# A nanobody against an Arm DNA-binding domain

The target is an Arm DNA-binding domain-containing protein from Sphingomonadaceae, and the sequence used may be just one domain of it. The site lies near the C-terminus of that sequence, where a helix leads through a loop into a short strand.

Target sequence: MLGIVGNLSATTLRGPLAKGRYHDGDGLFLSVTSKGARSWICRVQKNGRRRDIGIDSAKKITLSQARQRAAEIRTLVEAGIDPVLHRKRA

The binder is a 115-residue nanobody. Residues are numbered sequentially along each chain, not by an antibody scheme.

Starting nanobody: QVQLQESGGGLVQPGGSLRLSCAASGSGSILDFMGWYRQPPGKQREWVATISKLLYPYYADSVKGRFAISRDNAKNTVYLQMNDLKPEDTAVYYCNAIQNHRHSWGQGTQVTVSS

Every structure and outcome here is computed, and no affinity has been measured. Each variant carries one edit to the nanobody and is compared with the template, the best design up to that point.

## CDR2 along the target's loop and strand

Changing Pro57 to Glu, in CDR2, raises predicted affinity. The proline has no steady contact, whereas the glutamate forms salt bridges with the target's Arg87 and Arg89, and its backbone hydrogen-bonds to that of His86 and Arg87. The edit probably helps twice, supplying both a complementary charge and the backbone NH that proline lacks. This variant becomes the template.

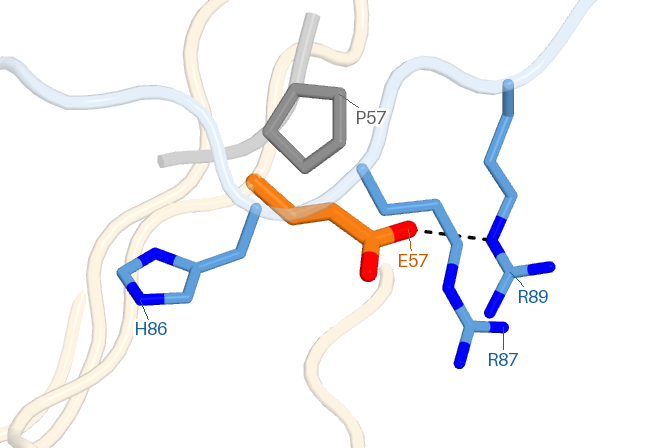
Pro57 to Glu beside His86, Arg87 and Arg89, with the old side chain gray, the new one orange and target residues blue. Here and below, any dashes link polar atoms that lie close in one sampled model; the text follows the consensus of the predictions, so the two can differ.

With Tyr56 to Phe, the variant scores about level with the template, which stays as it is. The tyrosine lies against the target's Arg69, Leu85 and Lys88, and phenylalanine keeps Arg69 and Lys88. Neither the hydroxyl nor the Leu85 contact seems essential.

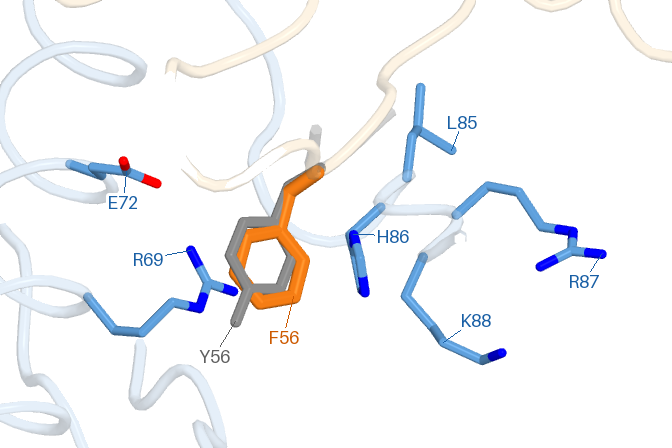
Tyr56 to Phe, with target residues including Arg69, Leu85 and Lys88.

Tyr59 to Leu scores above the template and is carried forward. Both side chains rest on the target's His86, and the only other change is that the nanobody's Leu54 leaves Glu72 on the helix. The contacts do not explain the gain.

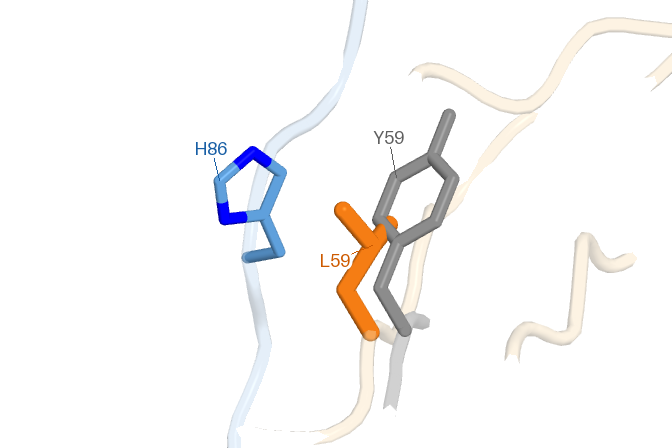
Tyr59 to Leu next to the target's His86.

Predicted affinity falls sharply with Leu55 to Pro. The leucine only grazes the target's Arg87, Lys88 and Arg89, and proline makes no lasting contact. The larger change is two residues along, where the nanobody's Glu57 loses its backbone hydrogen bond, packing and salt bridge with Arg87. Proline probably bends CDR2 away from the shape that pairs with the strand.

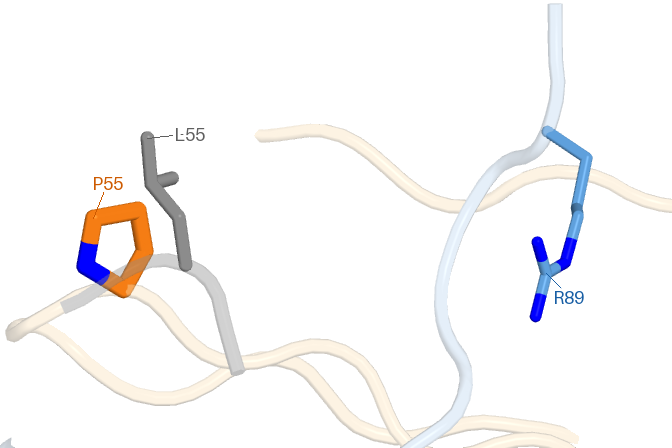
Leu55 to Pro, with the target's Arg89.

Tyr58 to Arg is much less likely to bind, by the model. The tyrosine hydrogen-bonds to the target's Arg69 and sits against Leu76, Pro83, Val84 and Leu85. The variant cannot be placed with confidence, so its contacts are unknown, but a positive charge plausibly suits neither that hydrophobic patch nor the nearby arginine.

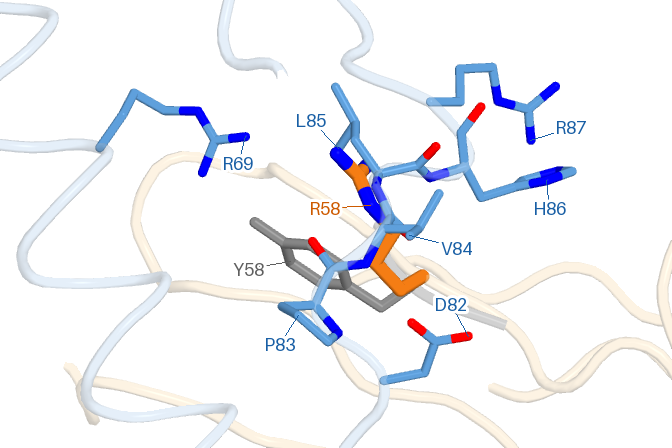
Tyr58 to Arg, laid onto the template's pose, with target residues including Arg69, Pro83, Val84 and Leu85.

Glu57 to Thr scores below the template. Threonine preserves the backbone hydrogen bonds to the target's His86 and Arg87, but gives up the packing on Arg87 and the salt bridges to Arg87 and Arg89. This suggests that the acidic side chain contributes something beyond the backbone pairing.

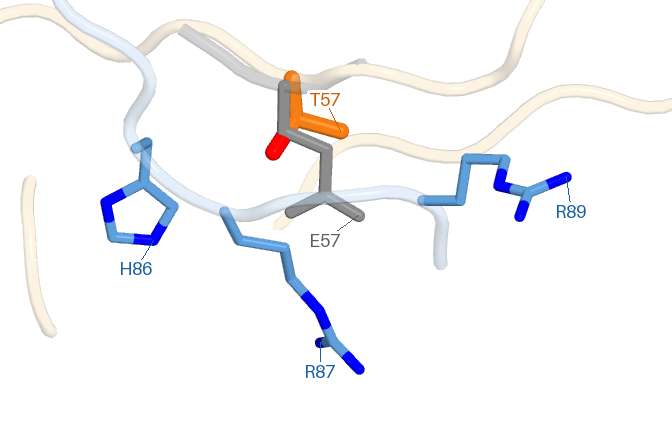
Glu57 to Thr beside the target's His86, Arg87 and Arg89.

For Tyr56 to Ile, predicted affinity is far lower. Isoleucine keeps the target's Arg69 but loses Leu85 and Lys88, and the nanobody's Glu57 loses its backbone bond to His86. Since phenylalanine is tolerated, a flat ring seems to matter more than hydrophobicity alone.

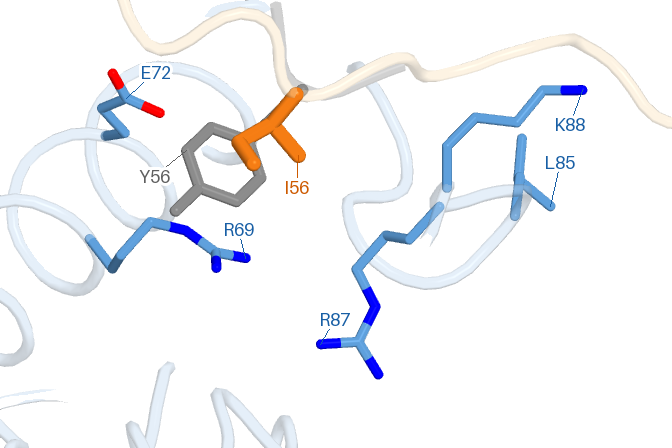
Tyr56 to Ile, with target residues including Arg69, Leu85 and Lys88.

## The helix face and the loop beside it

In CDR1, Phe33 to Leu leaves predicted affinity essentially unchanged, and the template keeps its phenylalanine. The ring covers Glu72, Thr75 and Leu76 on the target's helix. Leucine holds the last two, while the nanobody's Tyr58 picks up Glu72. A smaller hydrophobic side chain appears to be enough here.

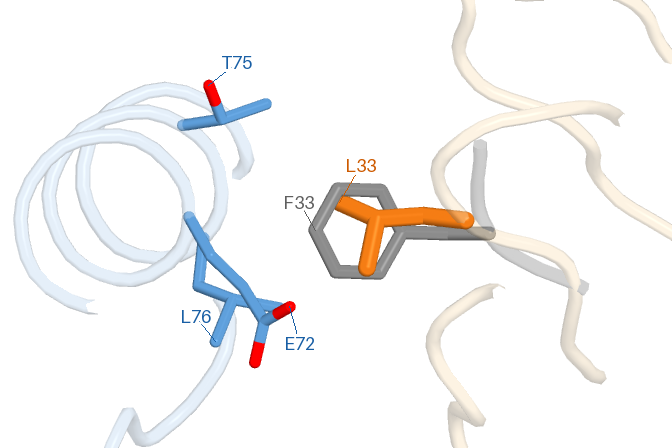
Phe33 to Leu against the target's Glu72, Thr75 and Leu76.

Thr50 to Arg, in CDR2, scores far below the template. The threonine fits against Ile81 in the target's loop, and with arginine the model finds no reliable pose. A long, charged side chain is probably hard to accommodate at this small hydrophobic contact.

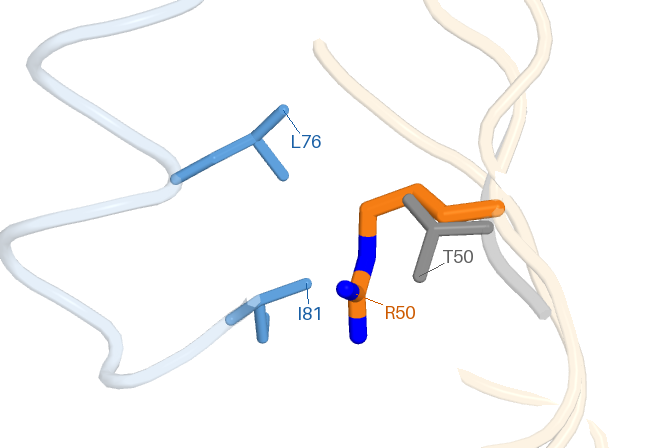
Thr50 to Arg, with the target's Leu76 and Ile81.

Tyr56 to Val brings a steep fall in predicted affinity. Where tyrosine packs against the target's Arg69, Leu85 and Lys88, valine just brushes Arg69, Glu72 and Leu85. The nanobody's Glu57 also loses its backbone bonds to both His86 and Arg87. As with isoleucine, a β-branched residue seems unable to support the strand pairing next door.

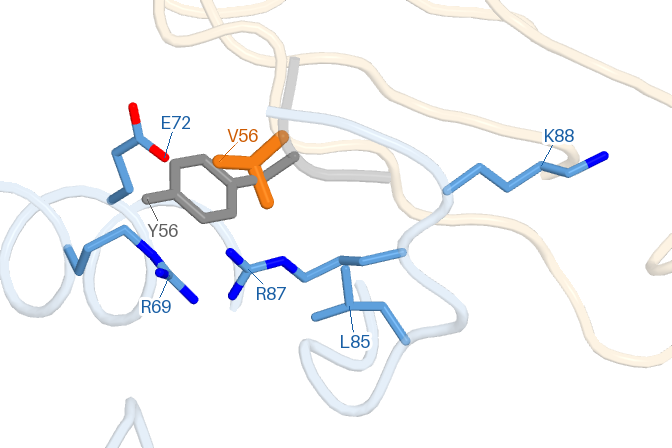
Tyr56 to Val, with target residues including Arg69, Glu72 and Leu85.

Ser52 to Asn makes the nanobody less likely to bind, by the model. In this template the serine makes only glancing contact with the target's Glu72, and asparagine forms a hydrogen bond to it. Meanwhile His101, in CDR3, loses its hydrogen bond to the target's Glu78. That trade may account for the drop, and it shows that a new hydrogen bond need not be a net gain.

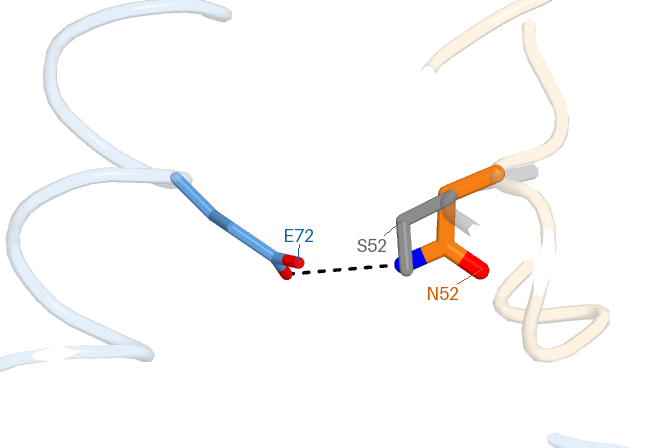
Ser52 to Asn beside the target's Glu72.

Predicted affinity is much lower for Tyr56 to Lys. Lysine retains the contact with the target's Leu85, but brings a positive charge close to Arg69, where the ring had packed. The nanobody's Glu57 loses its backbone bond and packing with Arg87. Repulsion probably adds to the cost of removing the ring.

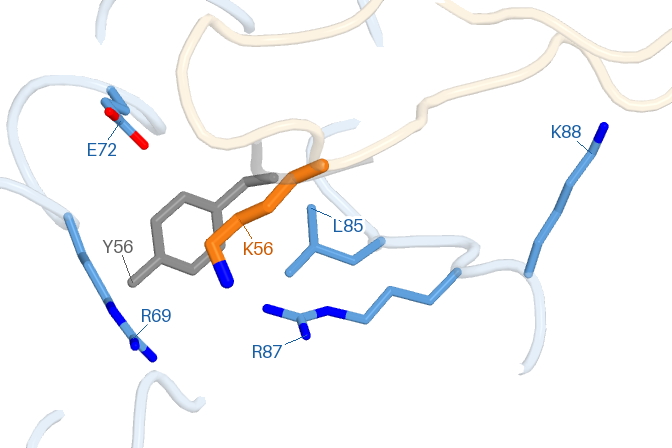
Tyr56 to Lys, with target residues including Arg69, Leu85 and Arg87.

The Thr50 to Trp variant scores well below the template, by a wide margin. Tryptophan touches more of the target than threonine does, adding Leu76 and Ala79 to Ile81. However, the nanobody's Trp47 leaves Asp82, Tyr56 leaves Leu85, and Glu57 loses its backbone bond to His86. Taken with the arginine result, this suggests that bulk at position 50 pushes the neighboring contacts out of place.

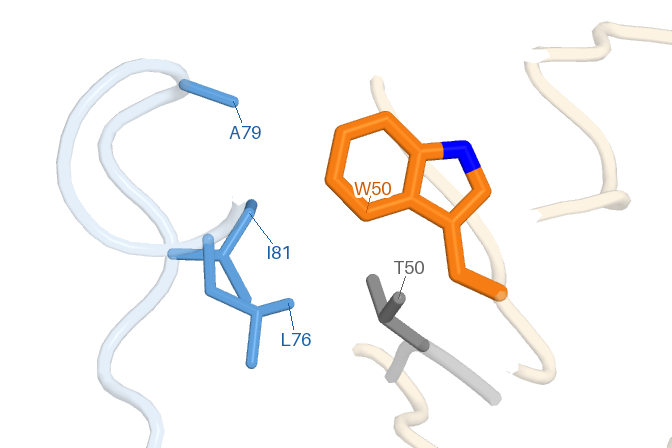
Thr50 to Trp against the target's Leu76, Ala79 and Ile81.

With Phe33 to Asn, predicted affinity falls. Packing against the target's Glu72, Thr75 and Leu76 dwindles to a light touch on Glu72 and Leu76. Asparagine is close to leucine in size, so its polarity is the likelier problem.

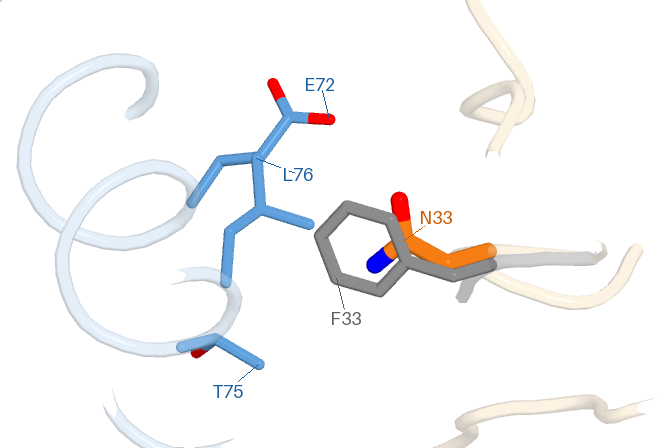
Phe33 to Asn, with the target's Glu72, Thr75 and Leu76.

## CDR1 and CDR2 across the helix and strand

Leu54 to Tyr, in CDR2, is more likely to bind, by the model, and becomes the template. The leucine packs only against the target's Gln68. Tyrosine keeps that contact, adds a hydrogen bond to Gln68 and reaches Glu72, a helical turn along. A ring with a polar tip seems well matched to this polar stretch of helix.

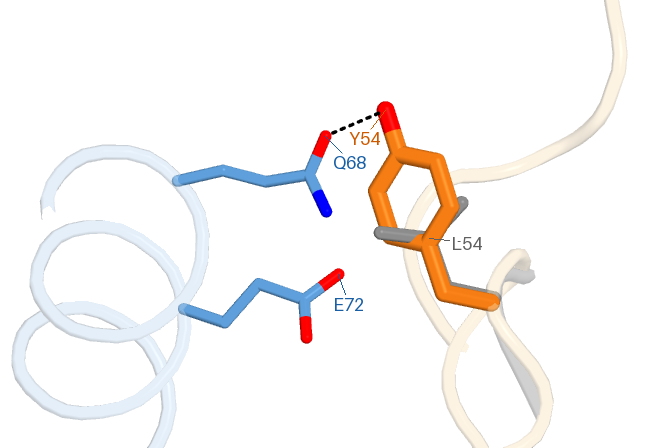
Leu54 to Tyr beside the target's Gln68 and Glu72.

Leu59 to Tyr, which restores the starting residue, scores far below the new template. Either side chain again lies against the target's His86. The direction agrees with the earlier comparison at this position, although the gap is larger with Tyr54 present, and the contacts still offer no reason for it.

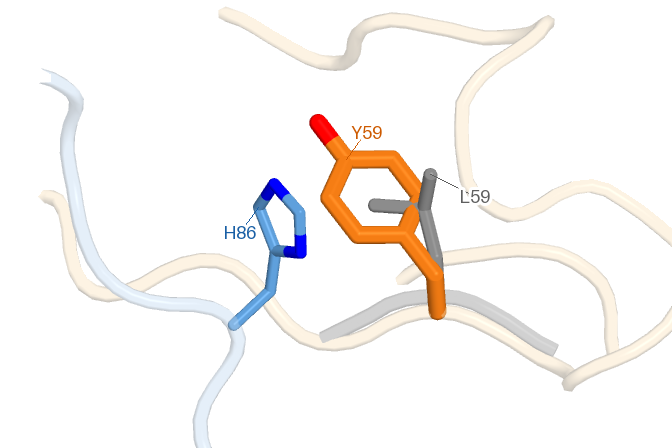
Leu59 to Tyr next to the target's His86.

Predicted affinity drops steeply with Phe33 to Glu. The ring that covers the target's Glu72, Thr75 and Leu76 is gone, and the variant has no dependable pose. A carboxylate here would presumably sit against hydrophobic Leu76 and near the like charge of Glu72, which could explain why it fares worse than asparagine.

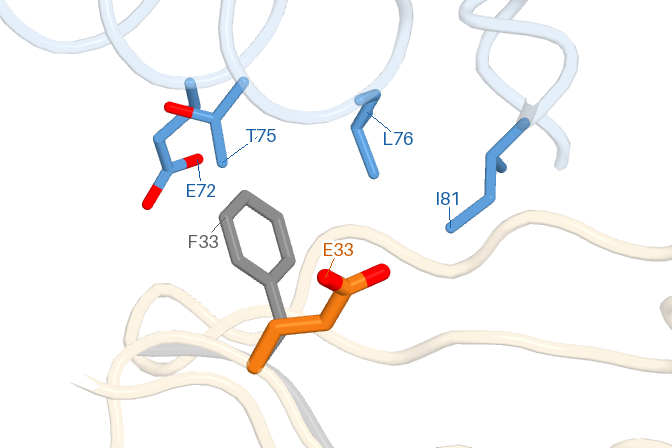
Phe33 to Glu, laid onto the template's pose, with the target's Glu72, Thr75, Leu76 and Ile81.

## What this target wants from a binder

The best design carries Leu54 to Tyr, Pro57 to Glu and Tyr59 to Leu. It scores far above the starting nanobody, and its interface is predicted with confidence.

Final nanobody: QVQLQESGGGLVQPGGSLRLSCAASGSGSILDFMGWYRQPPGKQREWVATISKYLYEYLADSVKGRFAISRDNAKNTVYLQMNDLKPEDTAVYYCNAIQNHRHSWGQGTQVTVSS

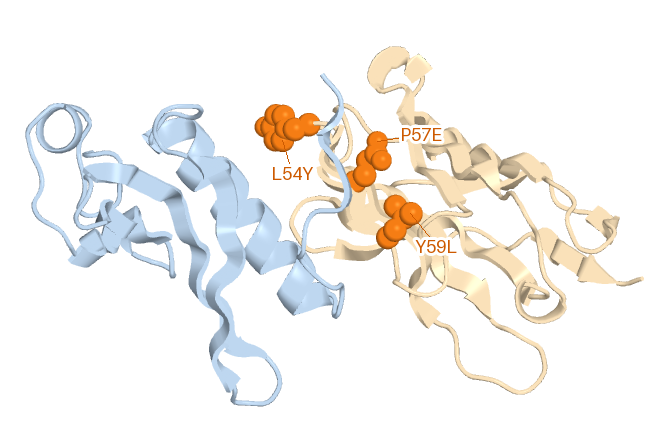
The final complex, with the target pale blue, the nanobody pale orange and the side chains that differ from the start as orange spheres.

CDR2 carries most of the interface. Along the target's strand, the predictions favor glutamate at binder position 57, where the backbone pairs with His86 and Arg87 and the side chain meets Arg87 and Arg89. They favor an aromatic ring at 56, between the target's Arg69 and Lys88, and tyrosine over arginine at 58, on the patch formed by Leu76, Pro83, Val84 and Leu85. Leucine is preferred to tyrosine at 59, for reasons that remain unclear.

Along the helix, the predictions favor tyrosine at binder position 54 against Gln68 and Glu72, serine over asparagine at 52, and phenylalanine or leucine at 33 over Thr75 and Leu76. Position 50 does best as the small threonine against the target's Ile81. The nanobody's Trp47 and His101 also make contact, but no variant tests them.

The predictions disfavor proline at binder positions 55 and 57, positive charge at 50, 56 and 58, β-branched residues at 56, bulk at 50, and polar or acidic residues at 33. Extra local contacts do not appear to pay when they come at the expense of the pairing between CDR2 and the target's strand.